A nanobody against the Escherichia coli DUF1870 family protein

The starting design is a nanobody of 122 residues that rests against a largely helical surface of its target, the DUF1870 family protein of Escherichia coli, with all three complementarity-determining regions (CDRs) taking part. Every structure and binding outcome described here is a computed prediction, with no affinity measurement behind it.

Target sequence: MNAYELQALRHIFAMTIDECATWIAQTGDSESWRQWENGKCAIPDRVVEQLLAMRQQRKKHLHAIIEKVMTPTY

Starting nanobody: QVQLQESGGGSVQAGGSLKLSCAASGRTSSLYPMGWFRQAPGQDREFVATIAYGGNTFYADSVKGRFTISRDNAKNTGYLQMNSLKPEDTAVYYCAALLPFGGRGGFMPLYWGQGTQVTVSS

A model of the two together, with the target as the first chain:
Amino acid sequence: MNAYELQALRHIFAMTIDECATWIAQTGDSESWRQWENGKCAIPDRVVEQLLAMRQQRKKHLHAIIEKVMTPTY
Amino acid sequence: QVQLQESGGGSVQAGGSLKLSCAASGRTSSLYPMGWFRQAPGQDREFVATIAYGGNTFYADSVKGRFTISRDNAKNTGYLQMNSLKPEDTAVYYCAALLPFGGRGGFMPLYWGQGTQVTVSS
């Protein structure tokens, strides 16, 4: 995952840098998050793993909404 | 995969206190904020509180000032201290592992505990 993909995912999730630092990185360190989006520092593997889980859950959630029109989920 | 086990539920009189615990296990349990939801009979599950691994918290308006969420990362355990309990706090309380789901305090539960009953009498 590169800095461009990170920034794009944040916009897709509709989150601020402060929210991402608090709830994705879970450090509250917004400056580190800015450095990742600027390409100044490598994105930690733990943060990449969580972002991939969030992206996967977003895909599943959209799929479940589409199927809910045809078959309700519980 | 994450497994969650709640404990500490029970019955108290209004104005009383309870402390709930949530023991988390599994390889990815530290990847997610930990949170609490509650469900009264005939109602939808309601968000109560969440805590990030780093200690930042977010509360529902209905419990602010009365409930305190905390975590012990070494034990992989979260806690919900519930003070000044009211009969309307009566519910099954569920621990959950959460993902952020949009900004402004949106969270999607991924993993649930079995629930623990809290009953507050007048």

Residues are numbered sequentially along each chain, not by an antibody scheme. CDR1 lies against target Gln26, Arg46, Glu49 and Gln50. CDR2 covers target Thr22, Trp23 and Gln26, while CDR3 stretches from target Ala14 across Trp23 and Met54 to His61. Each mutant is made from, and compared with, the best design so far, called the incumbent.

The first mutant carries Leu31→Ile in CDR1. The leucine packs against target Arg46 and Glu49, and its backbone hydrogen-bonds to target Gln26 and Gln50. Predicted binding is essentially unchanged, so the starting design stays. Isoleucine retains only the Gln26 and Glu49 contacts, suggesting that leucine's particular fit matters little on this polar patch.

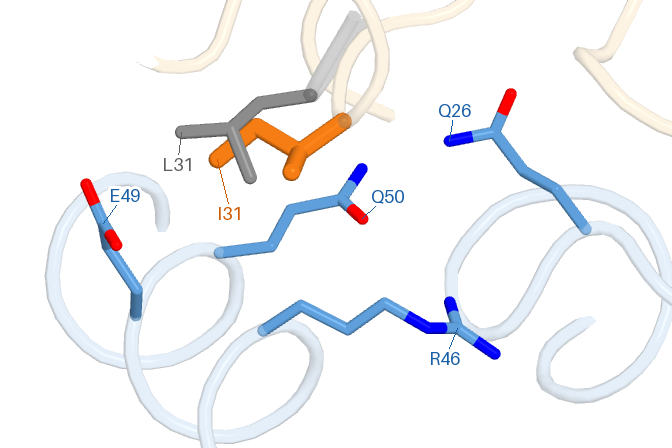
Leu31→Ile beside target Gln26, Arg46, Glu49 and Gln50, with the old side chain gray, the new one orange and target residues blue. Here and below, any dashes link polar atoms that lie close in one sampled model; the discussion ignores those that don't recur across predictions.

Tyr32→His replaces a CDR1 ring that only grazes target Gln26 and Ala53. The mutation is predicted to boost binding and enters the incumbent. Histidine merely brushes target Gln26 and Gln50, but binder Phe101 gains packing on target Gln57. The benefit may be indirect, since the histidine's own contacts do not explain it.

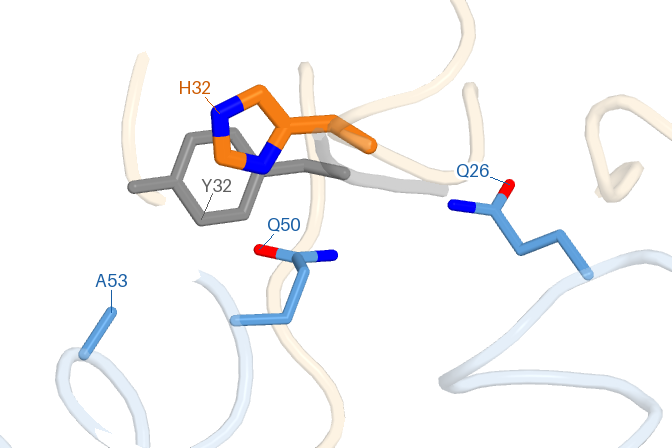
Tyr32→His with target Gln26, Gln50 and Ala53.

In CDR3, Gly103→Glu adds an acidic side chain where glycine lightly touches target Phe13, Ala14, Met15 and Glu19. The result is a predicted loss. Glutamate forms a salt bridge with target Arg58, but binder Phe101 leaves target Gln57, and binder Arg104 loses its backbone hydrogen bond to target Glu19. The new ion pair apparently cannot pay for disturbing the loop.

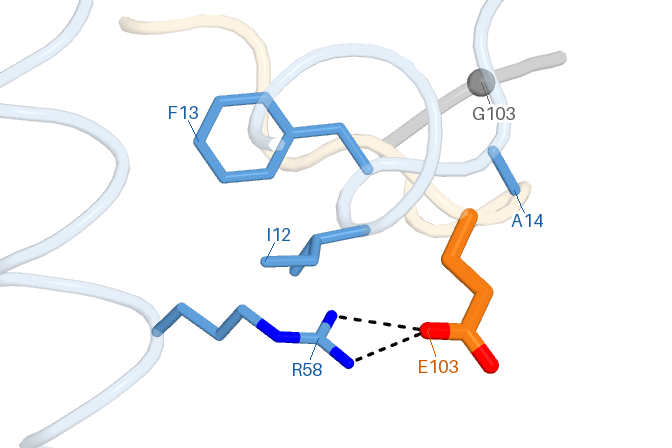
Gly103→Glu with target Ile12, Phe13, Ala14 and Arg58, the old binder laid onto the new pose.

Leu31→Asn alters the leucine that, in the incumbent, packs on target Arg46 and bonds through its backbone to target Gln50. This mutant is a better predicted binder and becomes the incumbent. Asparagine hydrogen-bonds to target Glu49, packs on Gln50 and makes backbone bonds to Gln26 and Gln50. An amide probably suits these polar partners better than either hydrocarbon side chain.

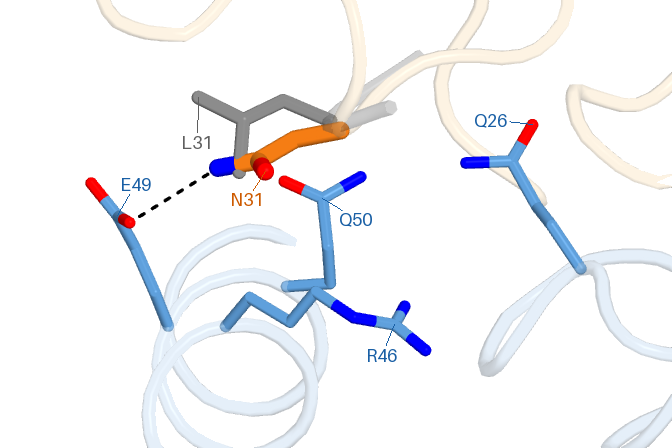
Leu31→Asn among target Gln26, Arg46, Glu49 and Gln50.

Pro33→Thr removes a CDR1 ring that rests on target Trp23 and Gln26. A large predicted loss follows. Threonine still touches Trp23 and hydrogen-bonds to Gln26, but the pose shifts. Binder Ser30 loses its backbone bond to Gln26, and binder Asn31 loses its Glu49 bond and Gln50 packing. Proline's rigidity likely holds these neighbors in register.

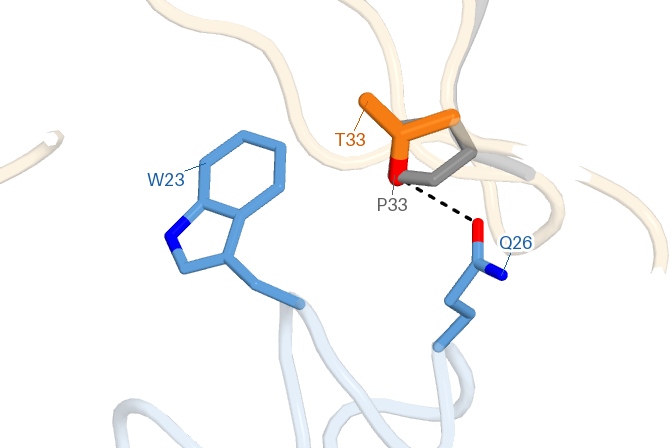
Pro33→Thr against target Trp23 and Gln26.

The next mutant pairs His32→Tyr with Phe107→Pro. The histidine skims target Gln26 and Gln50, and the CDR3 phenylalanine packs on target Trp23. Together they are predicted to diminish binding sharply. Tyrosine packs on Gln50, but proline finds no lasting contact, and binder Asn31, Phe101 and Arg104 all lose interactions. Uncovering Trp23 is a plausible cause, although the reversion at 32 may contribute.

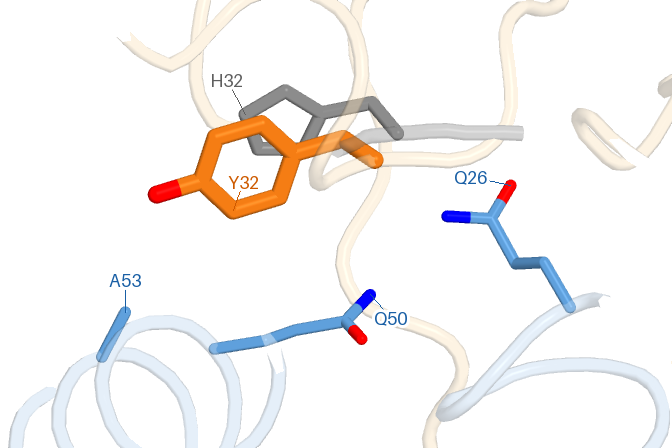
His32→Tyr, from the double mutant, with target Gln26, Gln50 and Ala53.

Ala52→Val enlarges a CDR2 residue tucked against target Trp23 and Gln26. The mutant is a poorer predicted binder. Valine keeps both partners, but binder Asn56 comes off target Thr22, as though the branched side chain props the loop away.

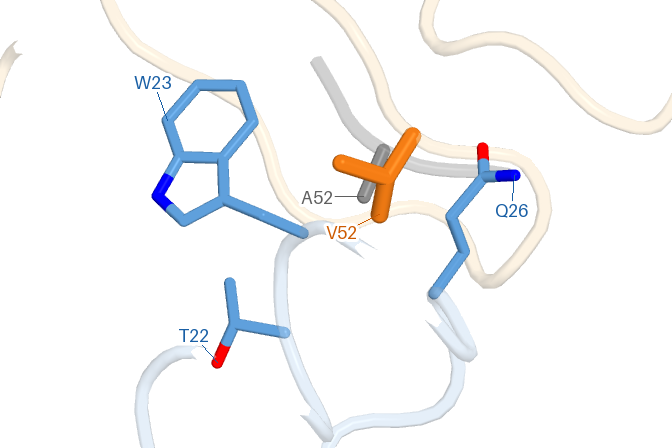
Ala52→Val with target Thr22, Trp23 and Gln26.

His32→Asp puts a negative charge where histidine lies at the edge of target Gln26 and Gln50. The predicted loss is large, and the complex can no longer be modelled reliably. A carboxylate may be unwelcome in the region of target Glu49, but there is no dependable structure to check this against.

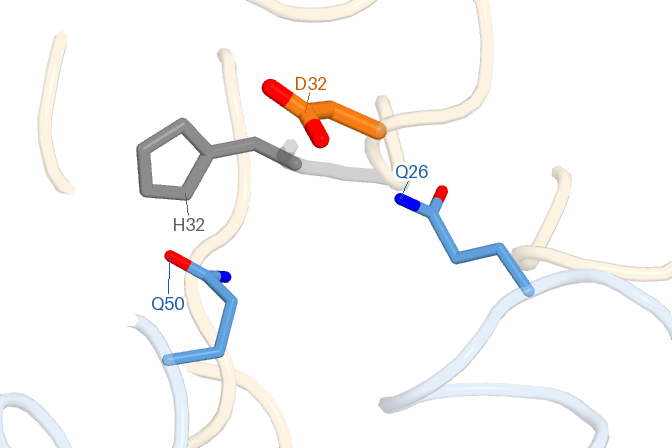
His32→Asp with target Gln26 and Gln50, the mutant laid onto the earlier design's pose.

Asn31→Tyr and Phe58→Pro arrive together. The asparagine bonds to target Gln26, Glu49 and Gln50, while the phenylalanine, in CDR2, packs on target Trp23. This is a far poorer predicted binder, with no well-defined placement on the target. Tyrosine might crowd the polar patch, and proline might distort the backbone as well as remove aromatic packing. Their effects cannot be separated.

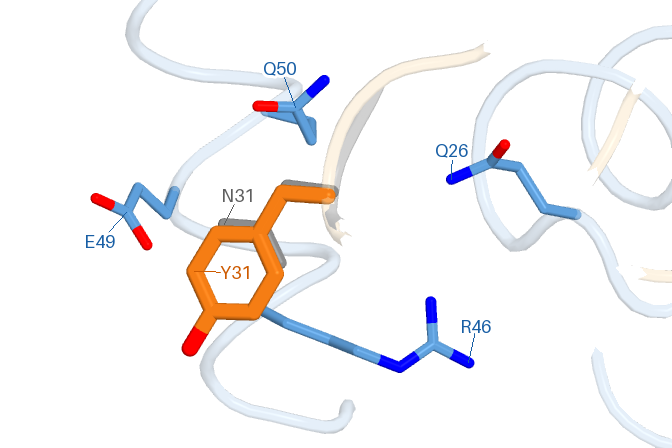
Asn31→Tyr, from the double mutant, with target Gln26, Arg46, Glu49 and Gln50, laid onto the earlier design's pose.

Pro100→Asn changes the CDR3 residue seated on target Trp23, Ile24 and Met54. It is predicted to diminish binding greatly, and the docking becomes uncertain. An amide is probably a bad match for this hydrophobic patch, and the loop also gives up proline's stiffness.

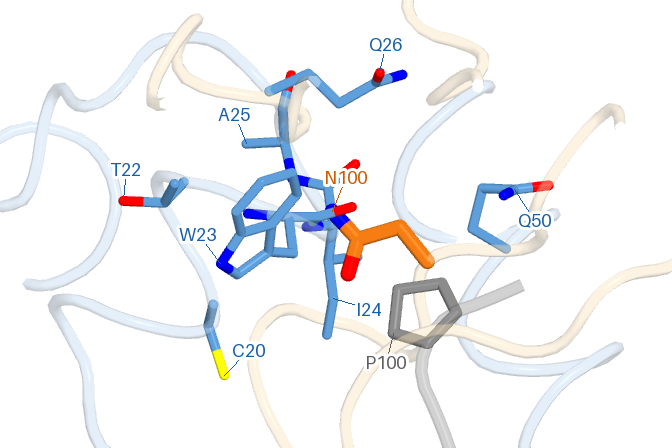
Pro100→Asn near target Trp23, Ile24 and Gln50, the mutant laid onto the earlier design's pose.

Arg104→Gly strips the side chain from a CDR3 residue whose backbone bonds to target Glu19. The outcome is a heavy predicted loss. Glycine makes no persistent contact, the nanobody shifts, and binder Asn31 and Phe101 lose packing on target Gln50 and His61, respectively. Even a backbone bond can depend on the side chain, perhaps because glycine leaves the loop too flexible.

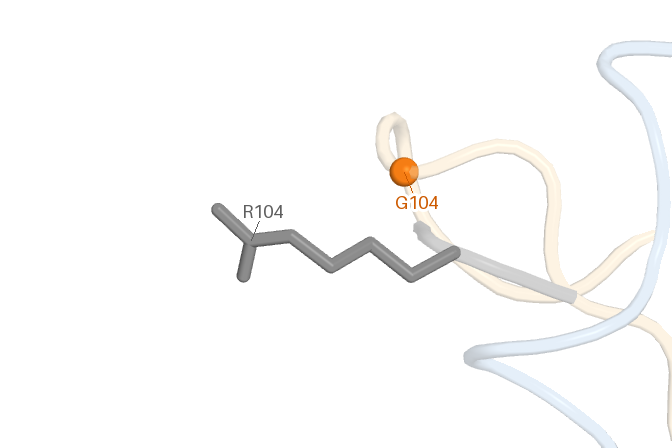
Arg104→Gly, the old binder laid onto the new pose, with no target residue close enough to be drawn.

Asn56→Pro affects a CDR2 residue that leans on target Thr22. The mutation is predicted to diminish binding. Proline keeps that packing, so the contacts offer no explanation, though its constrained backbone may suit the turn poorly.

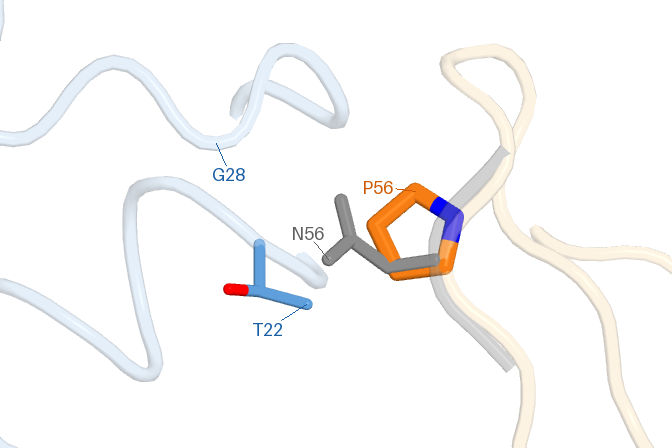
Asn56→Pro with target Thr22 and Gly28.

Gly54→Leu adds bulk in CDR2, where glycine makes a backbone-to-backbone hydrogen bond with target Gln26. This brings a predicted loss. Leucine packs on target Gln26 and Thr27, but the bond disappears, and nonpolar contact seems an inadequate substitute.

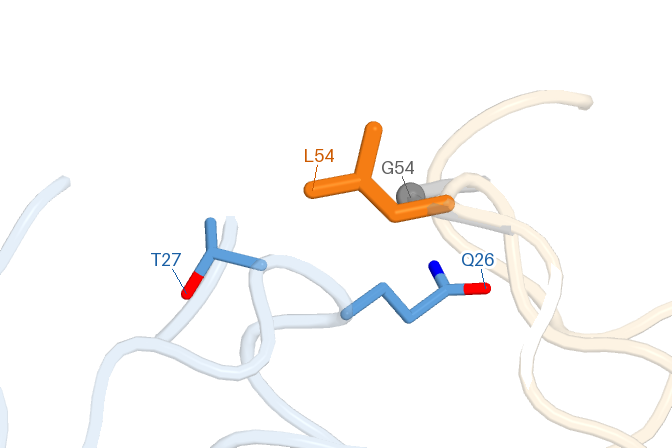
Gly54→Leu beside target Gln26 and Thr27.

Leu99→Ile moves the branch point of a CDR3 side chain lying along target Ala53, Met54 and Gln57. The mutant is a much poorer predicted binder. Isoleucine packs on target Trp23 instead, and the pose changes. Shape, beyond hydrophobicity alone, appears to decide the fit against this helix.

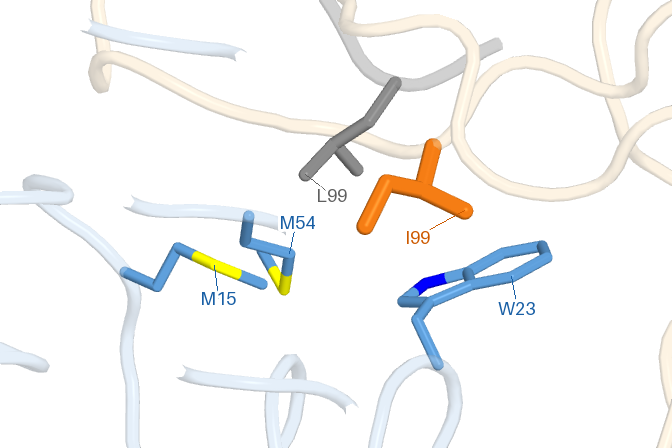
Leu99→Ile with target Met15, Trp23 and Met54, the old binder laid onto the new pose.

Ser30→Tyr accompanies Pro100→Trp. The serine's backbone bonds to target Gln26, and the proline sits on target Trp23, Ile24 and Met54. The pair is predicted to diminish binding. Tyrosine preserves the backbone bond, while tryptophan keeps Trp23 and Ile24 but trades Met54 for target Met15 and Glu19. Binder Phe101 gains target Phe13, and binder Arg104 loses its Glu19 bond. The large indole may displace the loop, but neither mutation is tested alone.

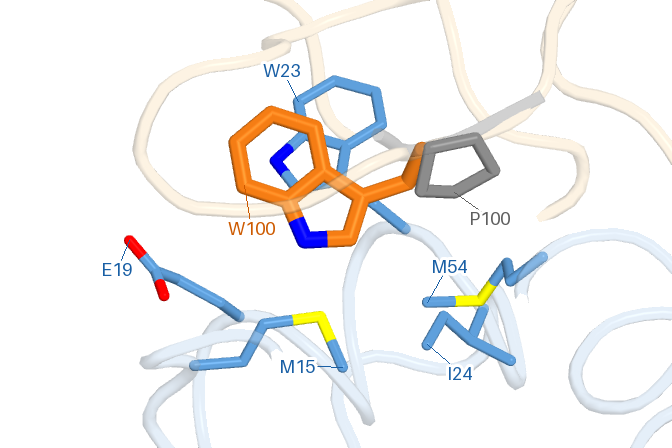
Pro100→Trp, from the double mutant, with target Met15, Glu19, Trp23, Ile24 and Met54.

Gly54→His and Asn56→Gly alter the glycine bonded to the backbone of target Gln26 and the asparagine resting on target Thr22. The combination yields a predicted gain and becomes the incumbent. Histidine keeps the backbone bond, adds a side-chain bond to the Gln26 backbone, and packs on target Thr22, Gln26, Thr27 and Gly28. Gly56 hardly touches the target. Binder Ala52 gains target Thr22 and binder Phe101 gains target Phe13, although binder Asn31 loses its Gln50 packing. Unlike leucine, histidine can both pack and hydrogen-bond through its side chain, and Gly56 may let the turn accommodate it. The credit belongs to the pair.

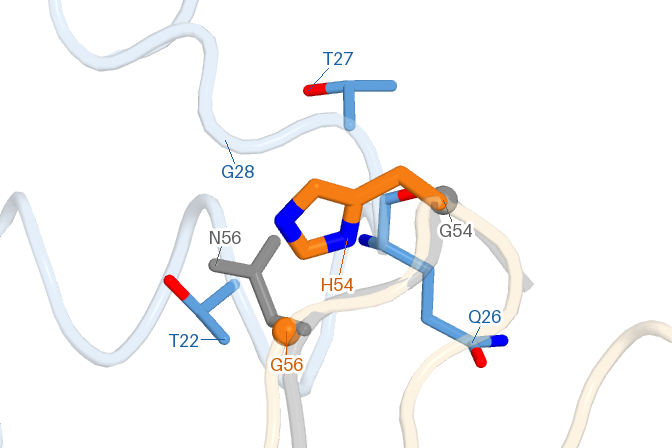
Gly54→His and Asn56→Gly with target Thr22, Gln26, Thr27 and Gly28.

Phe101→Leu removes a CDR3 ring that now packs on target Phe13, Gln57 and Arg58. A predicted loss results. Leucine contacts target His61 instead, binder Pro100 leaves target Ile24, and binder Arg104 loses its Glu19 bond. The broad aromatic face probably anchors the surrounding loop.

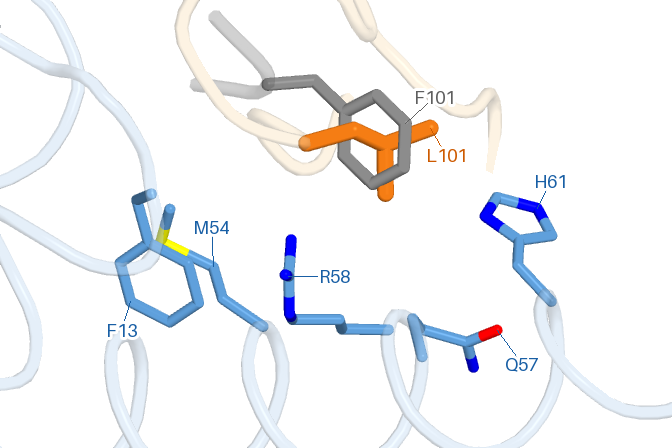
Phe101→Leu with target Phe13, Met54, Gln57, Arg58 and His61.

Gly102→Lys is combined with Phe107→Tyr in CDR3. The glycine just brushes target Phe13 and Met15, and the phenylalanine packs on target Trp23. The mutant is a far poorer predicted binder, and its orientation is unresolved. Lysine may not fit the loop, or the added hydroxyl may be badly placed; either could be responsible.

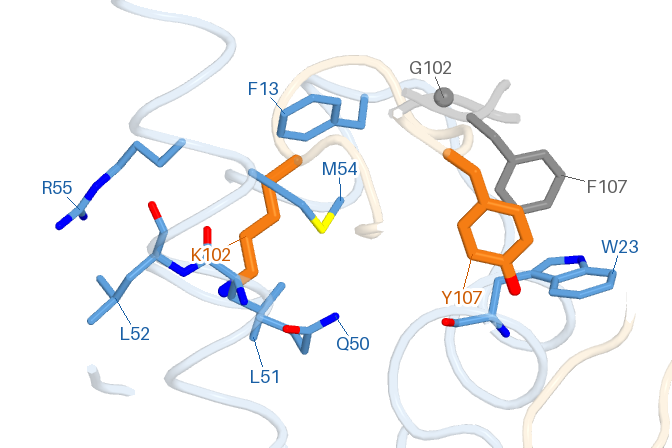
Gly102→Lys and Phe107→Tyr with target Phe13, Trp23 and Met54, the mutant laid onto the earlier design's pose.

The best design overall carries Leu31→Asn, Tyr32→His, Gly54→His and Asn56→Gly. It is a far better predicted binder than the starting design, and its interface is modelled with confidence.

Final nanobody: QVQLQESGGGSVQAGGSLKLSCAASGRTSSNHPMGWFRQAPGQDREFVATIAYHGGTFYADSVKGRFTISRDNAKNTGYLQMNSLKPEDTAVYYCAALLPFGGRGGFMPLYWGQGTQVTVSS

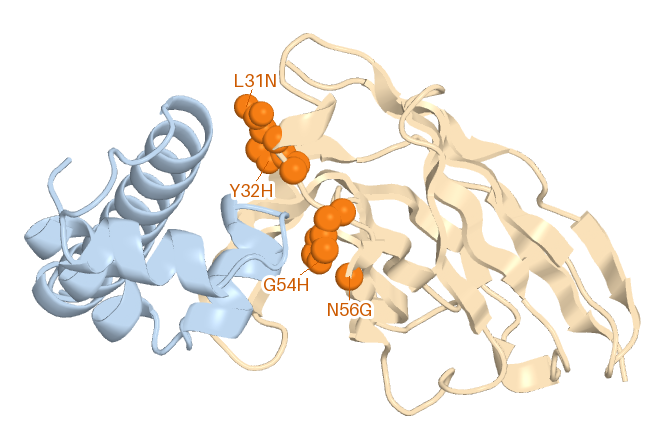
The final complex, with the target pale blue, the binder pale orange and side chains that differ from the start as orange spheres.

The predictions favor a binder that covers target Trp23 and the nearby helix with closely fitted, mostly nonpolar side chains. Binder Pro33, Thr50, a small Ala52, Phe58, Pro100 and Phe107 surround the tryptophan, though the two phenylalanines are changed only in double mutants. Leu99 fits along target Ala53, Met54 and Gln57, and an aromatic Phe101 meets target Phe13, Gln57 and Arg58. Around target Gln26, Glu49 and Gln50, the preference is for polar residues: Asn31, His32, and His54 together with Gly56. Gly103 and Arg104 supply backbone bonds to target Phe13 and Glu19. The same predictions argue against acidic residues at binder positions 32 and 103, β-branched replacements at 33, 52 and 99, proline at 56, an amide at 100 and glycine at 104, and against new contacts bought at the expense of existing backbone hydrogen bonds.